# Designing a nanobody against a bacterial DUF7508 domain-containing protein

The target, a bacterial DUF7508 domain-containing protein: MGKMSKKLRATDSNVEKVPNTSGVYILNRGDKSKYVGSAGAGNLQNRIEQQLDEKRGITSFQYRKTGSEKEARALEKKYRDRINPEQKRI

The starting nanobody, numbered sequentially along its chain: EVQLVESGGGLVQPGGSLRLSCAASDYTGKIYNMGWYRQAPGKGREFVAAISRFGNTGYADSVKGRFTISRDNSKNTVYLQMNSLRAEDTAVYYCAALVSGSSGDEYWGQGTQVTVSS

Predicted complex (target, then binder):
Amino acid sequence: MGKMSKKLRATDSNVEKVPNTSGVYILNRGDKSKYVGSAGAGNLQNRIEQQLDEKRGITSFQYRKTGSEKEARALEKKYRDRINPEQKRI
Amino acid sequence: EVQLVESGGGLVQPGGSLRLSCAASDYTGKIYNMGWYRQAPGKGREFVAAISRFGNTGYADSVKGRFTISRDNSKNTVYLQMNSLRAEDTAVYYCAALVSGSSGDEYWGQGTQVTVSS
């Protein structure tokens, strides 16, 4: 199956390379993973772009495409539990 | 706030084609994504197709190869070309957009009916 990408600098050039599928993503400030989220089909790329515009100080991101939104949500929970991010979404 | 207006729905026989349009207006900033969802009676709303600000497309497996989404950047309008239509494509089709400043909420049009029936 897929695996989480390496850290990619938070630039438009790197966002443009993200497939617009379902998936899970991690947003980092420096060496710390700060946020974990997921996106349904057709939304991975745009969700990452929107998050980078709204959140300050994000220096890099990672992603992993999935075959379904259900898989993305399951991975989101797994990564959130393992990484222990600084903030939770409500 | 953003307004999304769909058009192009109608009644068509199996194997036929329709082209849906969705125009976005009254927005500020960027539109990150525009796309189409559909809802048949008694079912949940399901993803059909989407196109990002960068032009990358995504499709549901059930429509891949039959439907094509495209975007006219100059008018912030997206199109859904639907070919080889089947009875199971019958639904209300909704345009949706993710716009900057919306705190992650998508905006939705009122929907346009597509009916595939002999």

Every structure, gain and loss described here is a computational estimate, not a measurement.

## K30→R, A50→Q and F54→Q

What happens when the binder takes K30→R in CDR1 with A50→Q and F54→Q in CDR2? The prediction is a large loss, and the starting design remains the template, the best design so far.

In the template, K30 forms salt bridges with target E49 and D53, A50 rests against target G42, and F54 lies across target V15, E16, Q45 and E49. Glutamine may crowd the first of these CDR2 sites and cover the second poorly, but the mutant has no reliable pose to show which matters.

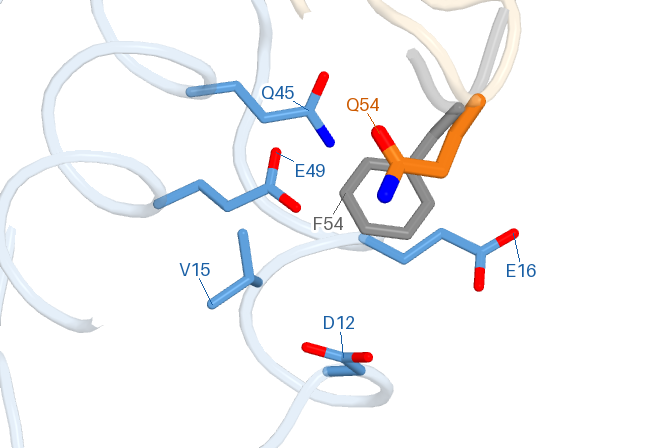
F54→Q is laid onto the template's pose near target V15, E16, Q45 and E49, with the old side chain gray, the new one orange and target residues blue. The close-ups each come from a single predicted structure, whose polar contacts are dashed; the discussion ignores those that don't recur across predictions.

## Y32→D, S52→G and R53→N

How does the binder fare with Y32→D in CDR1 and S52→G and R53→N in CDR2? It suffers a large predicted loss, so the template stays.

Binder Y32 packs along target E49, Q50 and D53, hydrogen-bonding to the last. Binder S52 hydrogen-bonds to target Q45, and binder R53 pairs with target E49. The mutant cannot be placed confidently. An aspartate facing an acidic patch is a plausible cause, though the other substitutions also remove bonding groups.

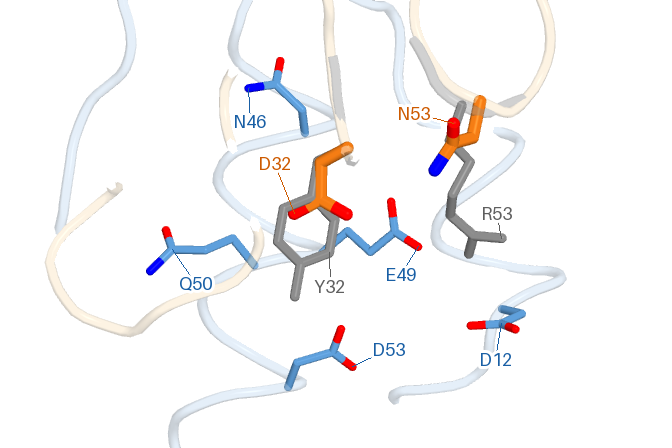
Y32→D and R53→N are laid onto the template's pose near target E49, Q50 and D53.

## N33→T and F54→K

Can N33→T in CDR1 and F54→K in CDR2 improve on the template? No: the pair brings a large predicted loss and is dropped.

The binder's N33 hydrogen-bonds to target N20, N43 and the G42 backbone while packing against N46. Threonine probably cannot reproduce that network, and lysine lacks the flat face of binder F54. With no dependable pose, the blame remains shared.

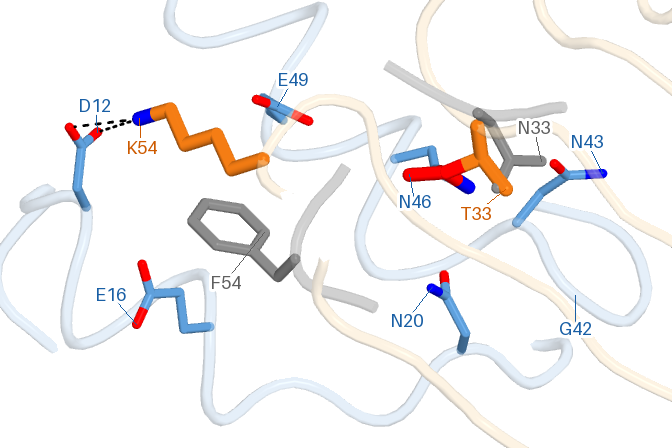
N33→T and F54→K are shown with target E16, N20, G42, N43, N46 and E49.

## G101→W and G104→A

What if two CDR3 glycines gain side chains, through G101→W and G104→A? The result is a predicted loss, and the template is unchanged.

Binder G101 only grazes target E54, while the G104 backbone hydrogen-bonds to target R47. Tryptophan's bulk or a change in loop shape could be responsible, but the mutant's placement is too uncertain to tell.

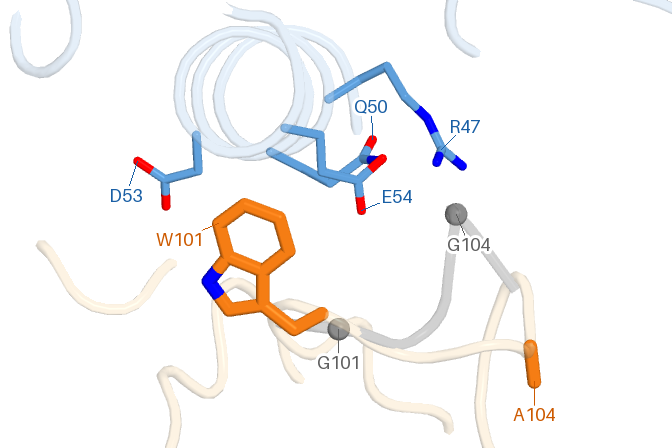
G101→W and G104→A are laid onto the template's pose near target R47 and E54.

## K30→H

Can histidine stand in for lysine in CDR1, with K30→H alone? This substitution produces a large predicted loss and is discarded.

No convincing pose emerges. Histidine is shorter than lysine and mostly uncharged at neutral pH, so it probably cannot sustain the salt bridges to target E49 and D53. Charge may not be the whole story, since arginine here was also part of a losing mutant.

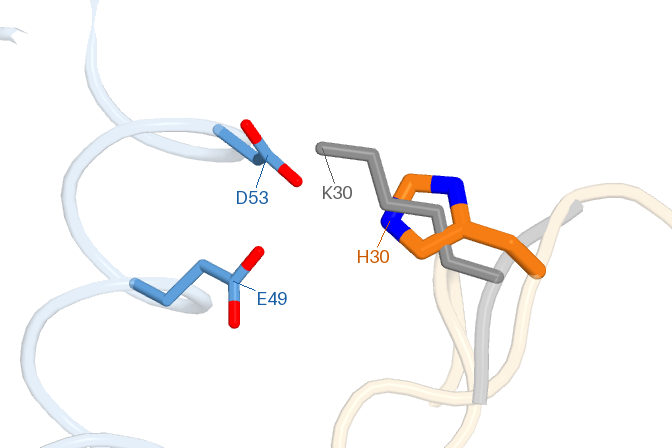
K30→H is shown with target E49 and D53.

## G58→D and S100→K

What comes of pairing G58→D in CDR2 with S100→K in CDR3? A predicted gain follows, and this mutant becomes the template.

Binder G58 scarcely reached target N20. The aspartate packs against target T21 and G42 and hydrogen-bonds to the G42 backbone. Binder S100 had no stable contact, and the lysine merely brushes target D53. The binder's framework Y37 loses its hydrogen bond to target N43. The new contacts point toward D58, although the pair does not isolate its effect.

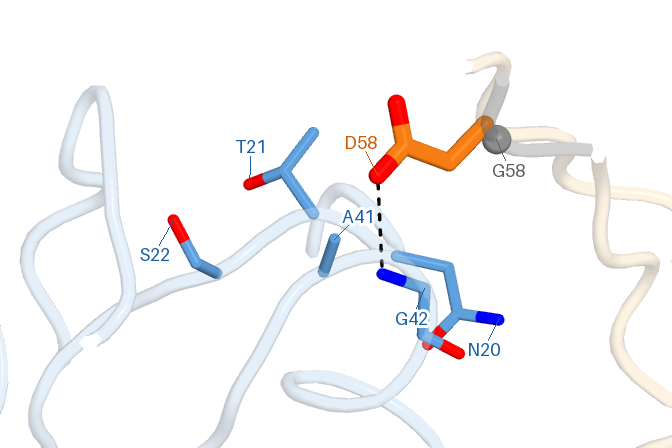
G58→D is shown with target N20, T21, A41 and G42.

## S52→R, L98→M and E106→I

Does the binder benefit from S52→R in CDR2 with L98→M and E106→I in CDR3? The mutant shows a large predicted loss, leaving the template in place.

Binder S52 bonds to target Q45, L98 packs against target N46 and Q50, and E106 lightly touches target N43. Arginine may be too large for the serine's site, but without a trustworthy pose this is only an inference.

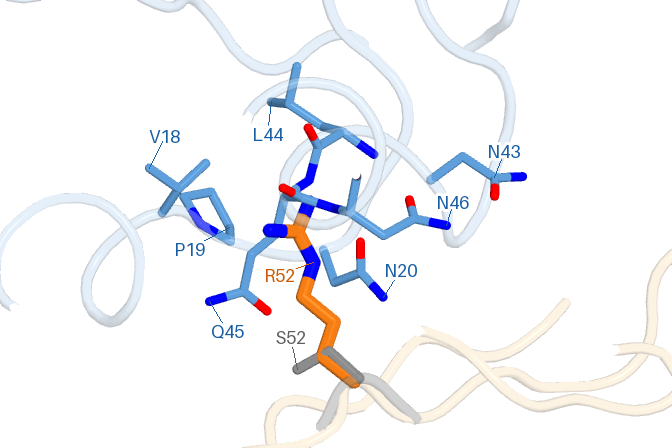
S52→R is laid onto the template's pose near target N20, Q45 and N46.

## L98→S

What does L98→S do by itself in CDR3? It gives a predicted gain and is carried into the template.

Leucine's packing against target N46 and Q50 gives way to a serine hydrogen bond with N46. The binder's N33 adds a backbone hydrogen bond to that same residue, and its S52 now packs against target N20, although K30 loses its salt bridge to target E49. A small hydroxyl side chain seems to suit this polar helix surface better than a hydrophobic one.

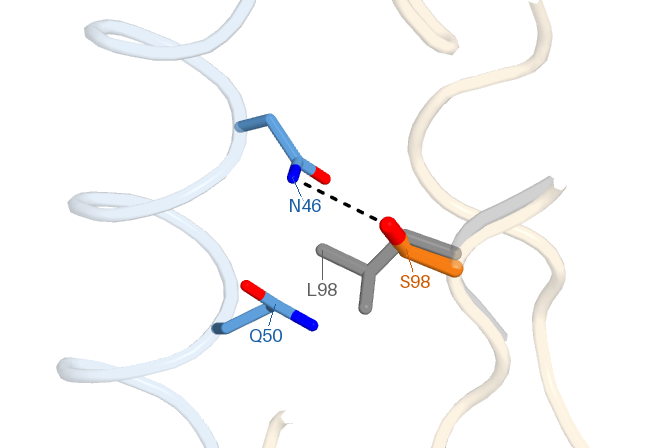
L98→S is shown with target N46 and Q50.

## N33→W and S98→D

How do N33→W in CDR1 and S98→D in CDR3 compare with the template? They amount to a large predicted loss, and neither is kept.

Both binder positions bond to target N46, and N33 also ties into the target's N20, G42 and N43. Tryptophan may overfill the site, while aspartate cannot donate a hydrogen bond as serine can. The mutant yields no credible pose for checking either idea.

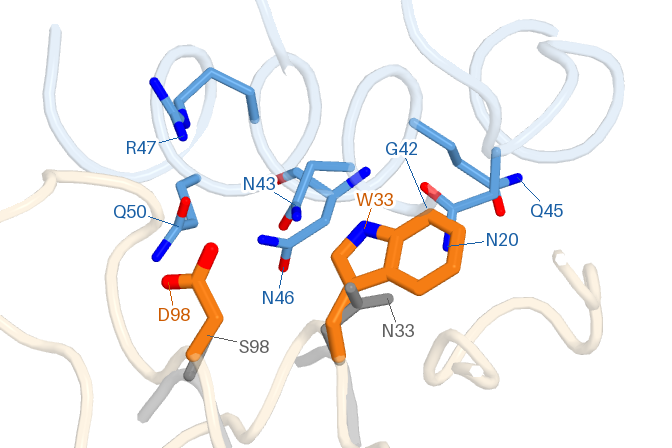
N33→W and S98→D are laid onto the template's pose near target N20, G42, N43 and N46.

## R53→K and D58→N

Are two conservative CDR2 substitutions, R53→K and D58→N, tolerated? Together they cause a large predicted loss, so the template stands.

Lysine keeps the charge with which binder R53 meets target E49. Asparagine keeps the shape, though not the charge, of binder D58 beside target T21 and G42. Even so, the mutant has no well-defined pose, and the contacts do not explain the size of the loss.

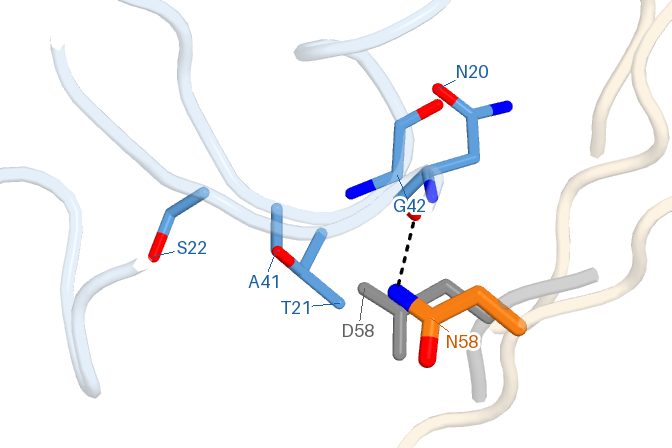
D58→N is shown with target N20, T21, A41 and G42.

## N33→H

Can another polar side chain serve in CDR1, through N33→H? A large predicted loss results, and asparagine stays.

Histidine can donate and accept hydrogen bonds, yet the mutant finds no secure placement. The network with target N20, G42, N43 and N46 probably requires the size and geometry of asparagine's amide. That would also fit the threonine and tryptophan mutants, though only this one isolates the position.

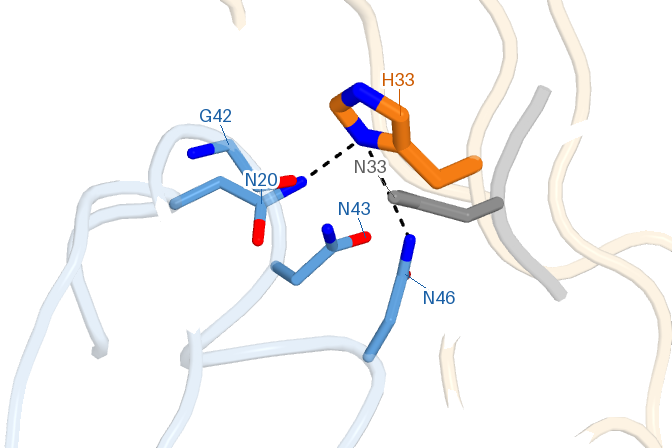
N33→H is shown with target N20, G42, N43 and N46.

## Y32→P, S52→G and S103→L

What follows from Y32→P in CDR1, S52→G in CDR2 and S103→L in CDR3? The combination registers a predicted loss and is set aside.

Proline gives up tyrosine's contacts with target E49, Q50 and D53 and only skims N46. Glycine loses serine's hydrogen bond to target Q45, and binder K30 loses its salt bridge to target D53. CDR3 does gain backbone hydrogen bonds, from L103, K100 and G101 to target N43, Q50 and N46 respectively, but these apparently do not compensate.

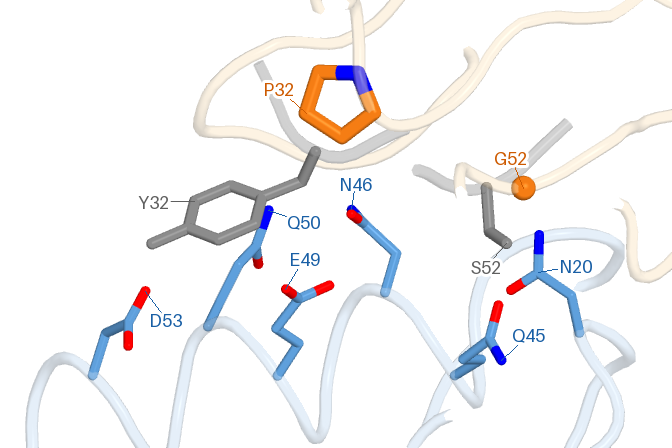
Y32→P and S52→G are shown with target N20, Q45, N46, E49, Q50 and D53.

## Y32→H and F54→Y

Can the binder exchange rings, with Y32→H in CDR1 and F54→Y in CDR2? The exchange ends in a large predicted loss, and the template holds.

Histidine keeps the packing on target E49 but loses Q50 and D53. The new tyrosine hydrogen-bonds to target E49 and still packs on E16 and Q45, but leaves V15. The salt bridge from binder K30 to target D53 also disappears, as does the backbone bond from binder N33 to target N46. An added hydrogen bond seems a poor trade for this thinner coverage.

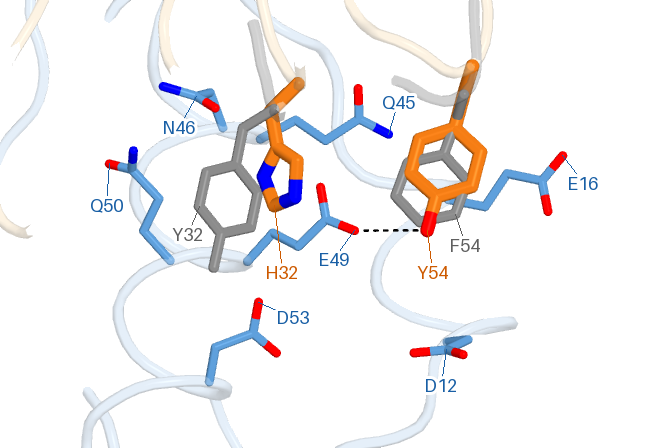
Y32→H and F54→Y are shown with target E16, Q45, E49, Q50 and D53.

## D58→A

What happens when D58→A trims this CDR2 side chain to a methyl group? The outcome is a predicted loss, so aspartate is retained.

Alanine cannot bond to the target's G42 backbone and makes only faint contact with N20 and G42. Binder S98 loses its bond to target N46 and S52 its packing on target N20, while R53 gains a salt bridge to target D12. This single substitution supports the idea that aspartate anchors CDR2 to the target's loops.

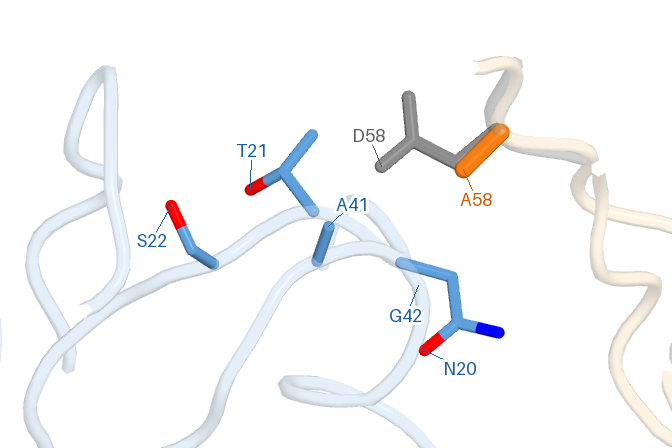
D58→A is shown with target N20, T21, A41 and G42.

## R53→S, N56→T and G104→P

Where do R53→S and N56→T in CDR2, with G104→P in CDR3, leave the binder? They deliver a predicted gain, and all three enter the template.

Serine replaces the salt bridge to target E49 with a hydrogen bond, and binder K30 regains its own salt bridge to E49. Threonine gives up asparagine's bonds to the target's E16 and V18 backbone, but keeps the Q45 contacts and packs against N20. Proline rests on target R47, where glycine had been only brushing target E54, and may stiffen CDR3. Binder F54 and D58 also extend their packing to target D12 and N20, respectively. No one substitution can be given the credit.

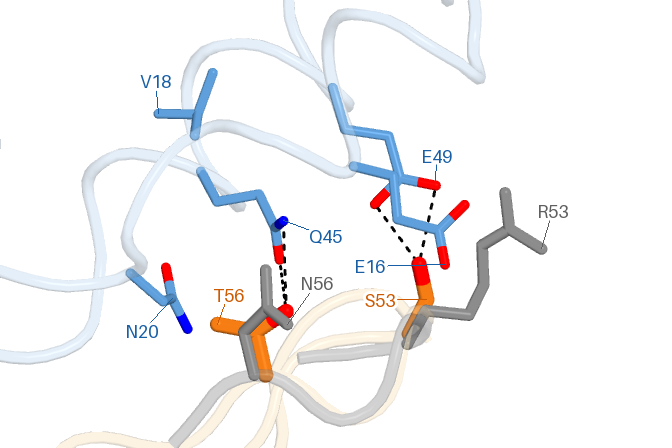
R53→S and N56→T are shown with target E16, V18, N20, Q45 and E49.

## S53→G, K100→L and P104→R

What is the effect of S53→G in CDR2 with K100→L and P104→R in CDR3? This mutant incurs a predicted loss and is not adopted.

Glycine forfeits the hydrogen bond to target E49, and arginine loses proline's packing on target R47, whose positive charge may repel it. Neither makes a lasting contact. Binder position 100 stays peripheral, with leucine grazing target D53 instead of lysine grazing target E54.

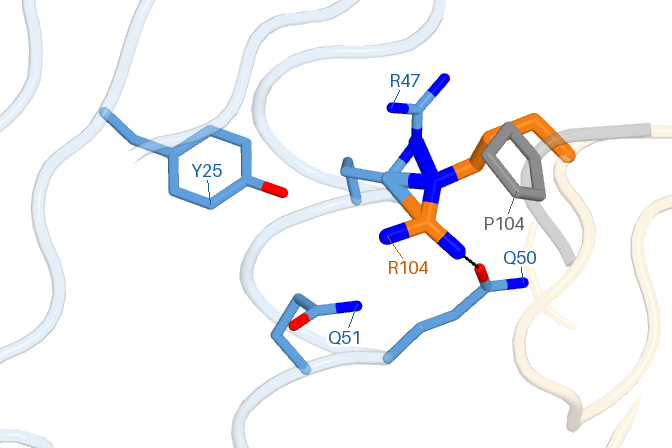
P104→R is shown with target R47 and Q50.

## What the predictions favor against this target

The best design carries R53→S, N56→T, G58→D, L98→S, S100→K and G104→P. It shows a large predicted gain over the start and has a confidently modelled interface.

Its sequence is: EVQLVESGGGLVQPGGSLRLSCAASDYTGKIYNMGWYRQAPGKGREFVAAISSFGTTDYADSVKGRFTISRDNSKNTVYLQMNSLRAEDTAVYYCAASVKGSSPDEYWGQGTQVTVSS

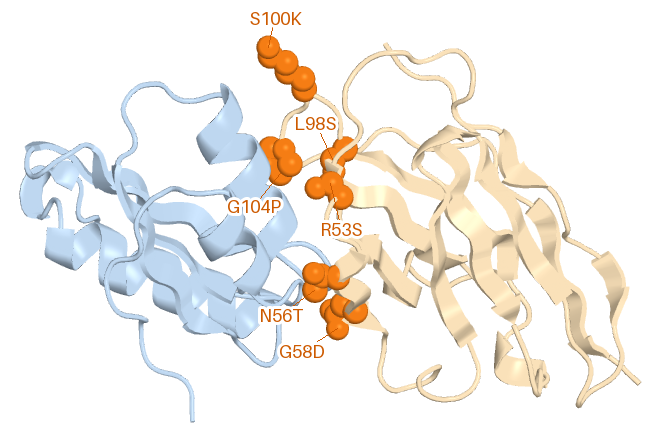
The final complex is shown with the target pale blue, the binder pale orange and side chains that differ from the start as orange spheres.

The predictions favor compact polar side chains at the center of the site. Binder N33 bonds to target N20, G42, N43 and N46, S98 bonds to target N46, and D58 bonds to the target's G42 backbone. Single substitutions support all three. At the acidic patch of target E49 and D53, they favor a long, positive lysine at binder position 30.

Other preferences rest on combined substitutions and are less certain. Binder Y32 supplies a ring along target E49, Q50 and D53, and F54 another across target D12, V15, E16, Q45 and E49. The small hydroxyl side chains of binder S52 and T56 suit target Q45, as that of S53 suits target E49. Binder F47 and A50 cover target G42, P104 packs against target R47, and the CDR3 backbone bonds to target Q50 and E54.

The predictions argue against replacing binder N33, putting histidine at position 30, trimming D58 or restoring leucine at 98. More tentatively, they disfavor altering either ring or adding bulk at binder positions 50 and 52. Chemical similarity is no guarantee here, since even conservative pairs of substitutions bring large predicted losses.